# Reshaping a minibinder against a DUF1949 domain

The surface our binder covered had two parts: a helical stretch with aromatic and polar side chains, and a neighbouring strand offering a phenylalanine and exposed backbone. It belonged to a DUF1949 domain-containing protein from Eubacteriales.

Target sequence: MLAIDNFVGDTLKRLEQIAPLNCLDIRSYKKNRKIVIEKLEEGYNLYEEGFHEEVFYDLSKEELKKLLKIIEKREFPRSNKLRLYVLDSRESSVARANYRQEVEEEEQELEKVFLKCPYNLFTPIKSLLEEQGGEIINVDFREEVGIQMLLNEGVYSLLKEYVKDEQNIELYTYY

Starting 63-residue minibinder: QSNYLNPENRAEYERAAAAATADLLRRARDQGWGPAEYAREYQPLLQTKRDMYQYLLDRQRRQ

Modelled complex:
Amino acid sequence: MLAIDNFVGDTLKRLEQIAPLNCLDIRSYKKNRKIVIEKLEEGYNLYEEGFHEEVFYDLSKEELKKLLKIIEKREFPRSNKLRLYVLDSRESSVARANYRQEVEEEEQELEKVFLKCPYNLFTPIKSLLEEQGGEIINVDFREEVGIQMLLNEGVYSLLKEYVKDEQNIELYTYY
Amino acid sequence: QSNYLNPENRAEYERAAAAATADLLRRARDQGWGPAEYAREYQPLLQTKRDMYQYLLDRQRRQ
Repeated sequence: MLAIDNFVGDTLKRLEQIAPLNCLDIRSYKKNRKIVIEKLEEGYNLYEEGFHEEVFYDLSKEELKKLLKIIEKREFPRSNKLRLYVLDSRESSVARANYRQEVEEEEQELEKVFLKCPYNLFTPIKSLLEEQGGEIINVDFREEVGIQMLLNEGVYSLLKEYVKDEQNIELYTYY
Repeated sequence: QSNYLNPENRAEYERAAAAATADLLRRARDQGWGPAEYAREYQPLLQTKRDMYQYLLDRQRRQ
């Protein structure tokens, strides 16, 4: 699994760890969009098979980095996490096409969430978000703490459970 | 890169730290804490203050 918030960096790091002719196969969580990155002796090929169908040959590392920033936005705009496979060859990636019938899980969409809470909950909630992959957008320190977050449904549900018995809580989604 | 808050963020931290302390005292009063309960809750307050400071410092560094 690959977290979307470090997509470019983590992808490049993984490519450094594999041998030439090995591939990274990166798919949306539902497996309906994918890219394959083939490592060459010097450089990379990228095969895009999603909203766009494109092939890019003989990319330098810097060209690949720029392309991955574009792909993150156009293929994975609302993804929280992606499926990553390290493959011996591109032929293995083609064989993986049959995995489209594996257990379908909904792609996790991110929502804006606001929490107003007492100060004693700030550290526990910060720790919860760090452990579960939630993002803090902003914190307002007033009479109580106001936290704006970007969460998937799973993390939002955990947060709701965490604060369910607490007093002086406001928790809701916003636009 | 500084390891300390600039004056504006330092002022925000001081207000937040005071509010966190006021929250502890309010809870102590409402729940009727004795000295032992107060001492046990003081450690989490210190951690909260450290985390608020770090949040503001991280935010400052992103600018």

Every structure and binding outcome here was computed rather than measured.

The binder's first helix lay against target Y119, N120 and F141, and its second against target Y119, F122, T123, V139 and F141. Throughout, residues numbered above 100 are the target's, and the rest are the binder's. Each trial altered the best design so far, the incumbent, and was judged against it.

## Trial 1: A16G

We begin in the first helix, where A16 rested on target F141. The thing to know about A16G is that it weakened the predicted interaction. Glycine only grazed Y119 and F141, so the missing methyl probably cost packing, and perhaps helix stability too.

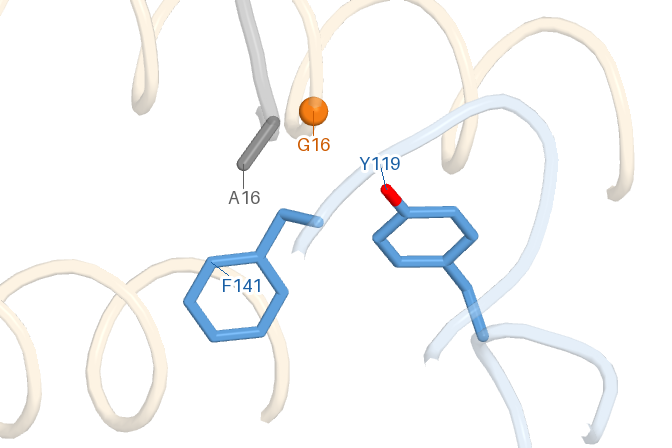
A16G beside target Y119 and F141, with the old side chain gray, the new orange and the target's residues blue. Dashes in these pictures mark polar contacts in a single prediction; a bond that most other predictions lack is treated as absent in the text.

## Trial 2: E12R + R27K + Y55H

E12 brushed target F141 and R27 touched N120, while Y55, in the second helix, lay against V139 and F141 and hydrogen-bonded to the V139 backbone. This variant was expected to bind far more weakly than the incumbent. It had no reliable placement, and the three substitutions could not be judged separately.

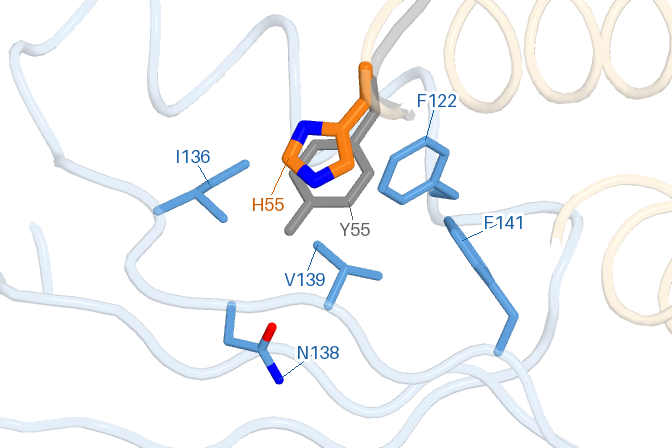
Y55H, laid onto the earlier design's pose, near target N138, V139 and F141.

## Trial 3: Y55F

This substitution kept the ring that lay on target V139 and F141 but removed its hydroxyl. When it was introduced, predicted binding declined sharply. No dependable complex emerged, suggesting that the hydrogen bond to the V139 backbone helped anchor the binder.

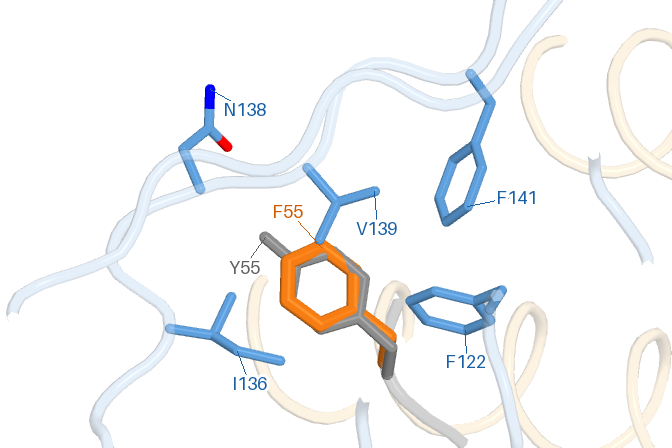
Y55F near target F122, V139 and F141.

## Trial 4: Y55H

Next, histidine alone replaced that tyrosine against target V139 and F141. Y55H greatly weakened the modelled interaction, leaving the binder's position uncertain. Histidine can form hydrogen bonds, but was probably too short to reach the same backbone.

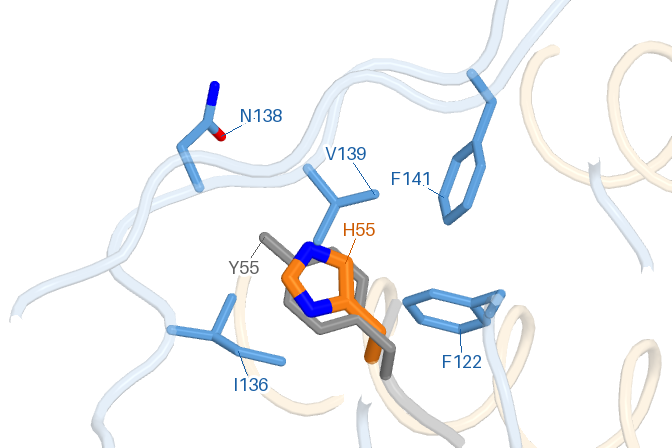
Y55H near target F122, V139 and F141.

## Trial 5: E12M + L56V

E12 skimmed target F141, and L56 sat against it. This pair was expected to bind more weakly than the incumbent. M12 found no lasting partner and V56 scarcely reached F141, although binder R59 gained a hydrogen bond to N138. Poorer cover of F141 was a plausible cause, though neither substitution was isolated.

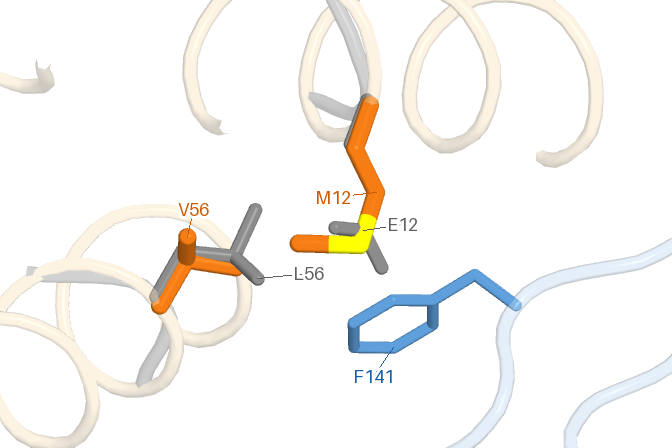
E12M + L56V around target F141.

## Trial 6: E12Q + R27E

E12 lay at the fringe of target F141, and R27 leaned on N120. With both substitutions introduced, computed binding fell steeply. There was no trustworthy arrangement to inspect, so contacts could not tell us which change of charge mattered.

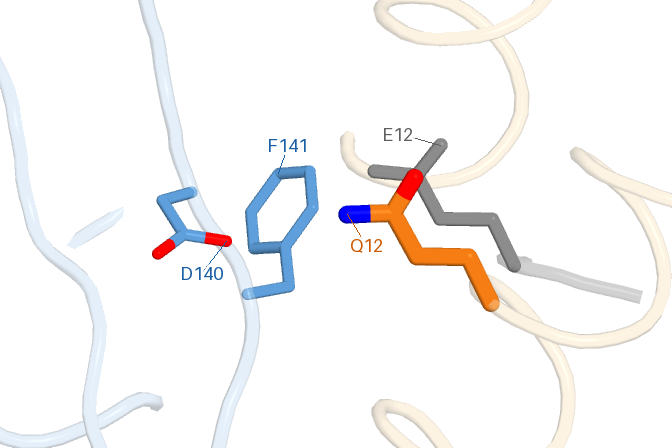
E12Q near target D140 and F141.

## Trial 7: A19M

A19, in the first helix, touched target Y119. The thing to know about A19M is that it strengthened the predicted interaction, making this the incumbent. Methionine kept Y119 and also reached R142, its long, flexible side chain probably burying surface that alanine left open.

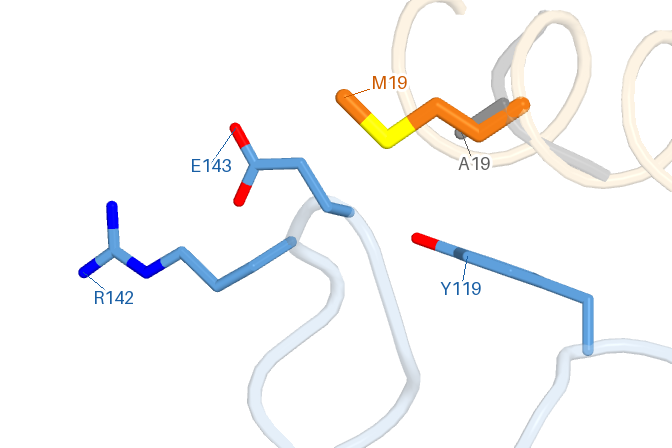
A19M with target Y119, R142 and E143.

## Trial 8: R27S + L56T

R27 met target N120, and L56 met F141. The variant was expected to bind much more weakly than the incumbent, and could not be placed with confidence. Two smaller, polar side chains may have given up packing on both helices.

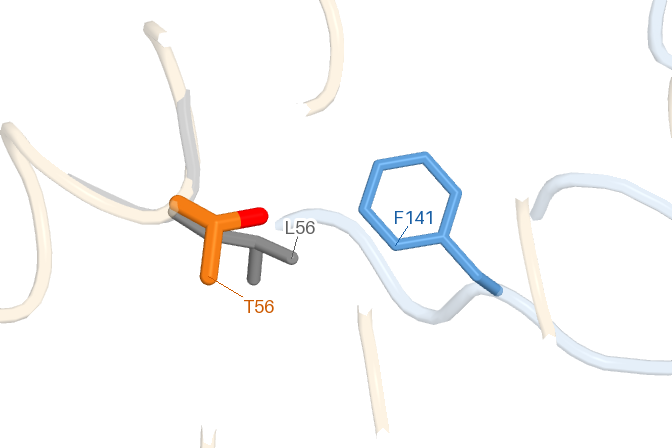
L56T, laid onto the earlier design's pose, beside target F141.

## Trial 9: A16D + A20P

These alanines faced target F141 and Y119, respectively. When they were replaced, predicted binding dropped sharply, with no settled binding geometry. Either a charge pressed against an aromatic ring or a proline within the helix could have been responsible.

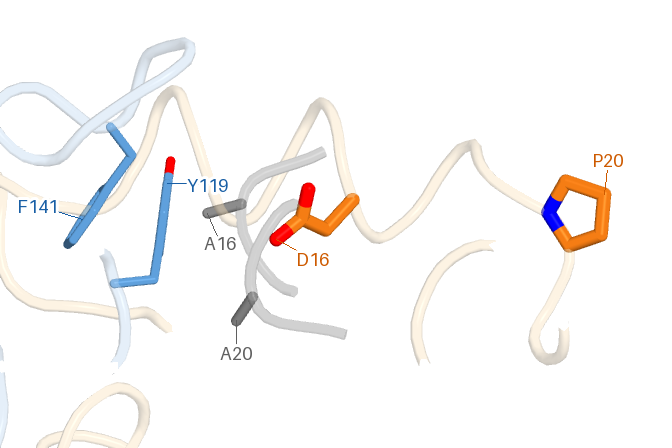
A16D + A20P, laid onto the earlier design's pose, beside target Y119 and F141.

## Trial 10: T48V

T48, in the second helix, made only glancing contact with target Y119 and T123. Exchanging its hydroxyl for a methyl weakened the modelled interaction. Yet V48 settled against N120, and binder Q47 against T123, so the contacts did not explain the loss.

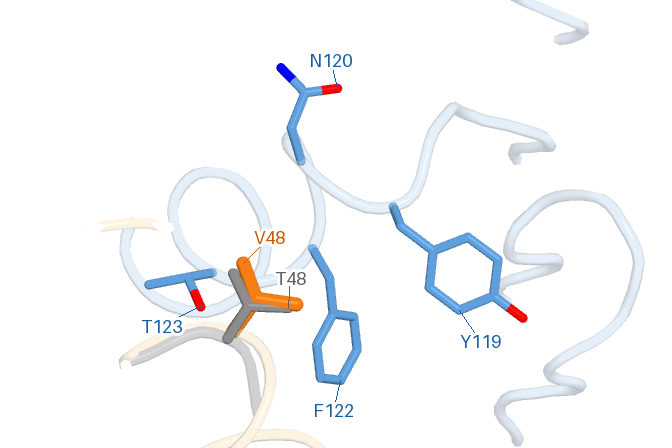
T48V among target Y119, N120, F122 and T123.

## Trial 11: A16L + D51I + Y55L

A16 touched target F141, and D51 touched F122, T123 and K126, hydrogen-bonding to T123. Y55 covered V139 and F141, bonding to N138 and the V139 backbone. This variant was expected to bind far more weakly and had no convincing placement. Lost hydrogen bonds or crowding at position 16 could have explained that.

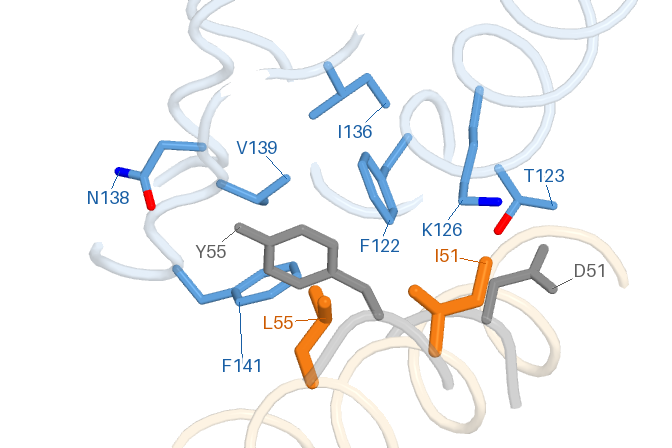
D51I + Y55L near target T123, K126, V139 and F141.

## Trial 12: A16G

With M19 now present, A16 still rested on target F141. When glycine was introduced, predicted binding declined steeply. G16 hardly met Y119 or F141, and the nearby methionine apparently could not compensate.

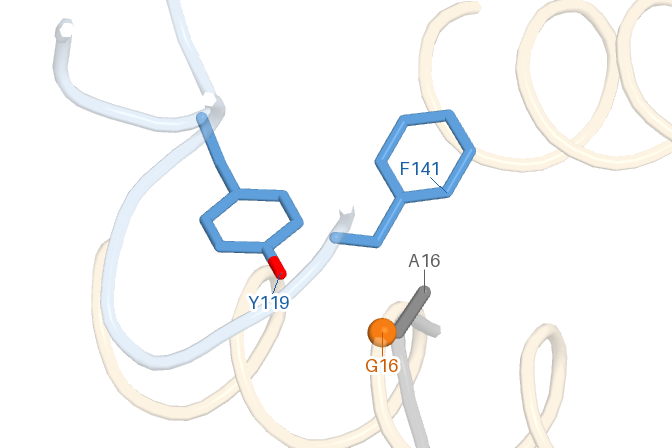
A16G beside target Y119 and F141.

## Trial 13: D23E

D23, in the first helix, lay against target Y119. D23E strengthened the computed interaction and joined A19M in the incumbent. Glutamate contacted P118 and Y119 and hydrogen-bonded to the backbone of Y119 and N120, while binder R27 lost touch with N120. The extra methylene probably brought the carboxylate within reach of backbone amides at the start of the target helix.

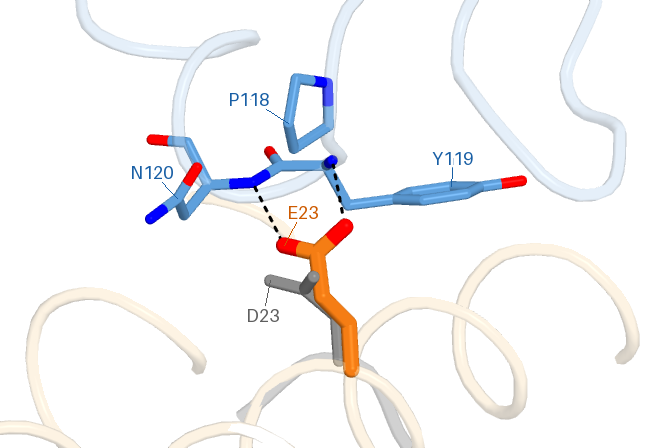
D23E with target P118, Y119 and N120.

## Trial 14: E23Y + M52Y + Y55W

E23 held those backbone bonds, M52 nestled among target Y119, F122 and F141, and Y55 bonded to N138 and V139. The variant was expected to bind far more weakly than the incumbent. No reliable complex formed in the prediction; the bulkier aromatics may have crowded the interface while sacrificing hydrogen bonds.

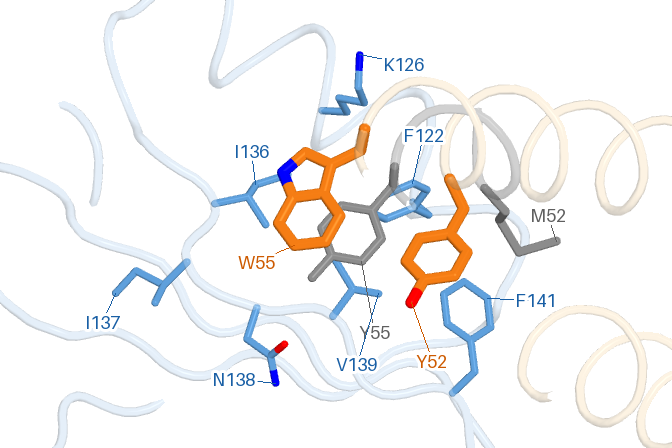
M52Y + Y55W near target F122, N138, V139 and F141.

## Trial 15: A16G

In the incumbent carrying M19 and E23, A16 remained against target F141. With glycine there, modelled binding fell sharply. G16 again only brushed Y119 and F141, binder D51 lost K126, and binder E12 sat near the like-charged D140. The alanine's methyl may have helped seat the whole binder.

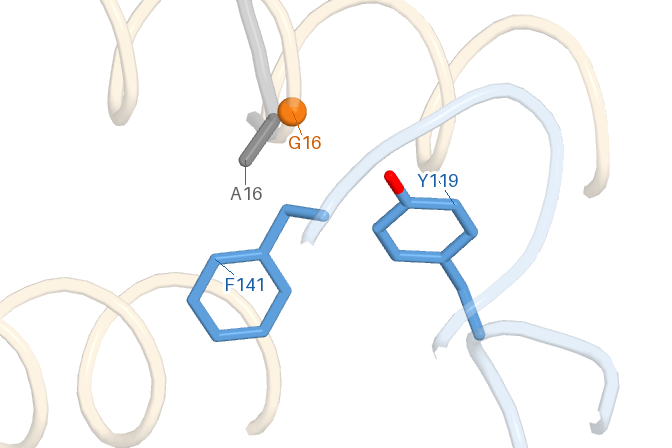
A16G next to target Y119 and F141.

## Trial 16: T48V + K49L

T48 grazed target Y119 and T123, while K49 had no consistent target partner. The thing to know about this pair is that it strengthened the predicted interaction, and both were kept. V48 met N120 and its backbone hydrogen-bonded to T123, which binder Q47 now touched; L49 found no stable contact.

Valine alone had lost earlier, but both L49 and E23 were new since then, so we cannot credit the reversal to one substitution.

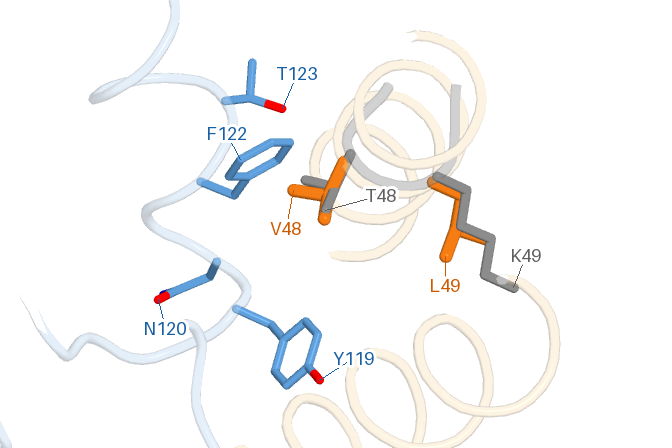
T48V + K49L near target Y119, N120, F122 and T123.

## Trial 17: P35G + P44K + Q47L

Neither proline in the second helix steadily touched the target, while Q47 rested on T123. This variant was expected to bind more tightly, and became the incumbent. The L47 backbone hydrogen-bonded to T123 and binder R27 regained N120, while G35 and K44 made no lasting contact. The helix may have seated itself better, though the individual contributions remained unknown.

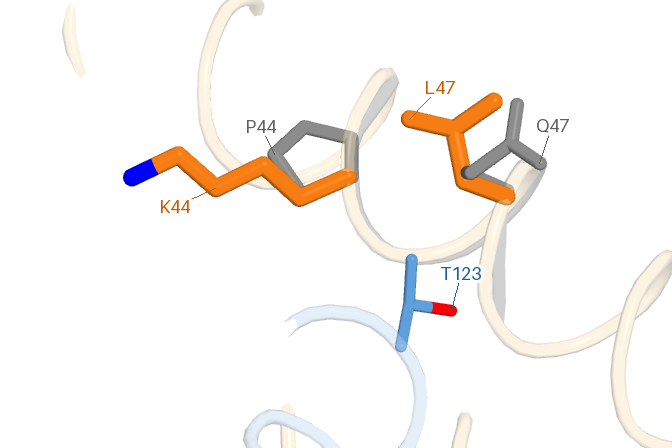
P44K + Q47L with target T123.

## Trial 18: E23L + Y55F

E23 bonded to the backbone of target Y119 and N120, and Y55 to that of V139. When both were replaced, predicted binding declined greatly. L23 still touched Y119, and F55 lay against N138, V139 and F141, but their hydrogen bonds vanished, as did binder R27's contact with N120. Nonpolar packing apparently could not replace those bonds.

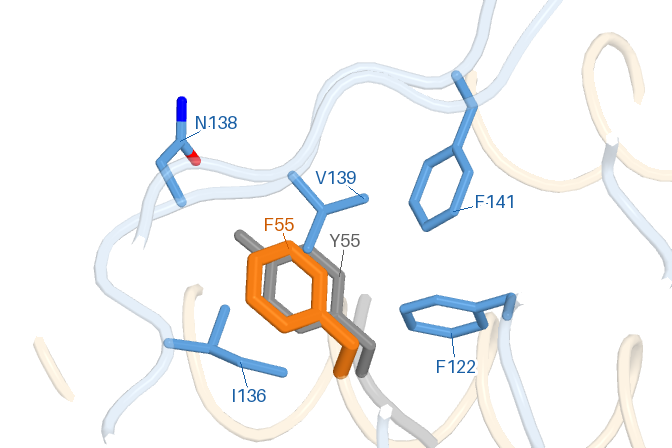
Y55F near target N138, V139 and F141.

## A19M + D23E + P35G + P44K + Q47L + T48V + K49L

The best design overall came from trial 17, with a confidently modelled interface and far better predicted binding than the start.

Final sequence: QSNYLNPENRAEYERAAAMATAELLRRARDQGWGGAEYAREYQKLLLVLRDMYQYLLDRQRRQ

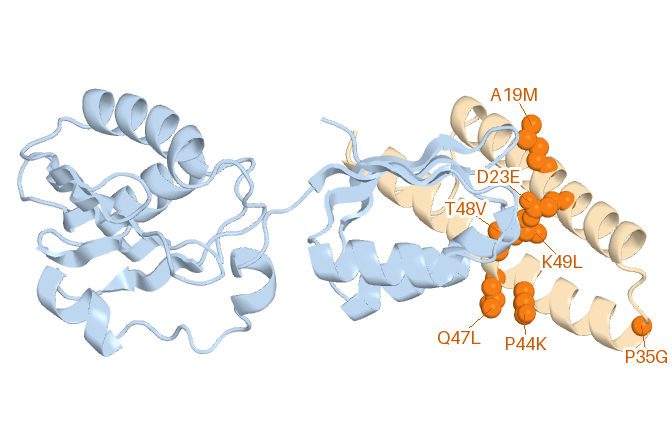
The whole final complex, target pale blue and binder pale orange, with side chains that differ from the start as orange spheres.

So what did this target want? The predictions favored nonpolar cover for its aromatics Y119, F122 and F141: small alanines at binder positions 16 and 20, methionines at 19 and 52, and leucine at 56. Around these, they favored polar side chains long enough to reach target backbone, namely glutamate at 23 for Y119 and N120, and tyrosine at 55 for V139. Binder D51 and the backbone at 47 and 48 held target T123, while R27 met N120, although V48 and L47 won only as parts of combinations.

The clearest things to avoid were glycine at 16 and replacement of Y55, which lowered predicted binding in every variant tried. Smaller residues at 56, replacements at 27, 51 or 52, proline at 20, and leucine or tyrosine at 23 appeared only in losing combinations, making them grounds for caution rather than individual verdicts.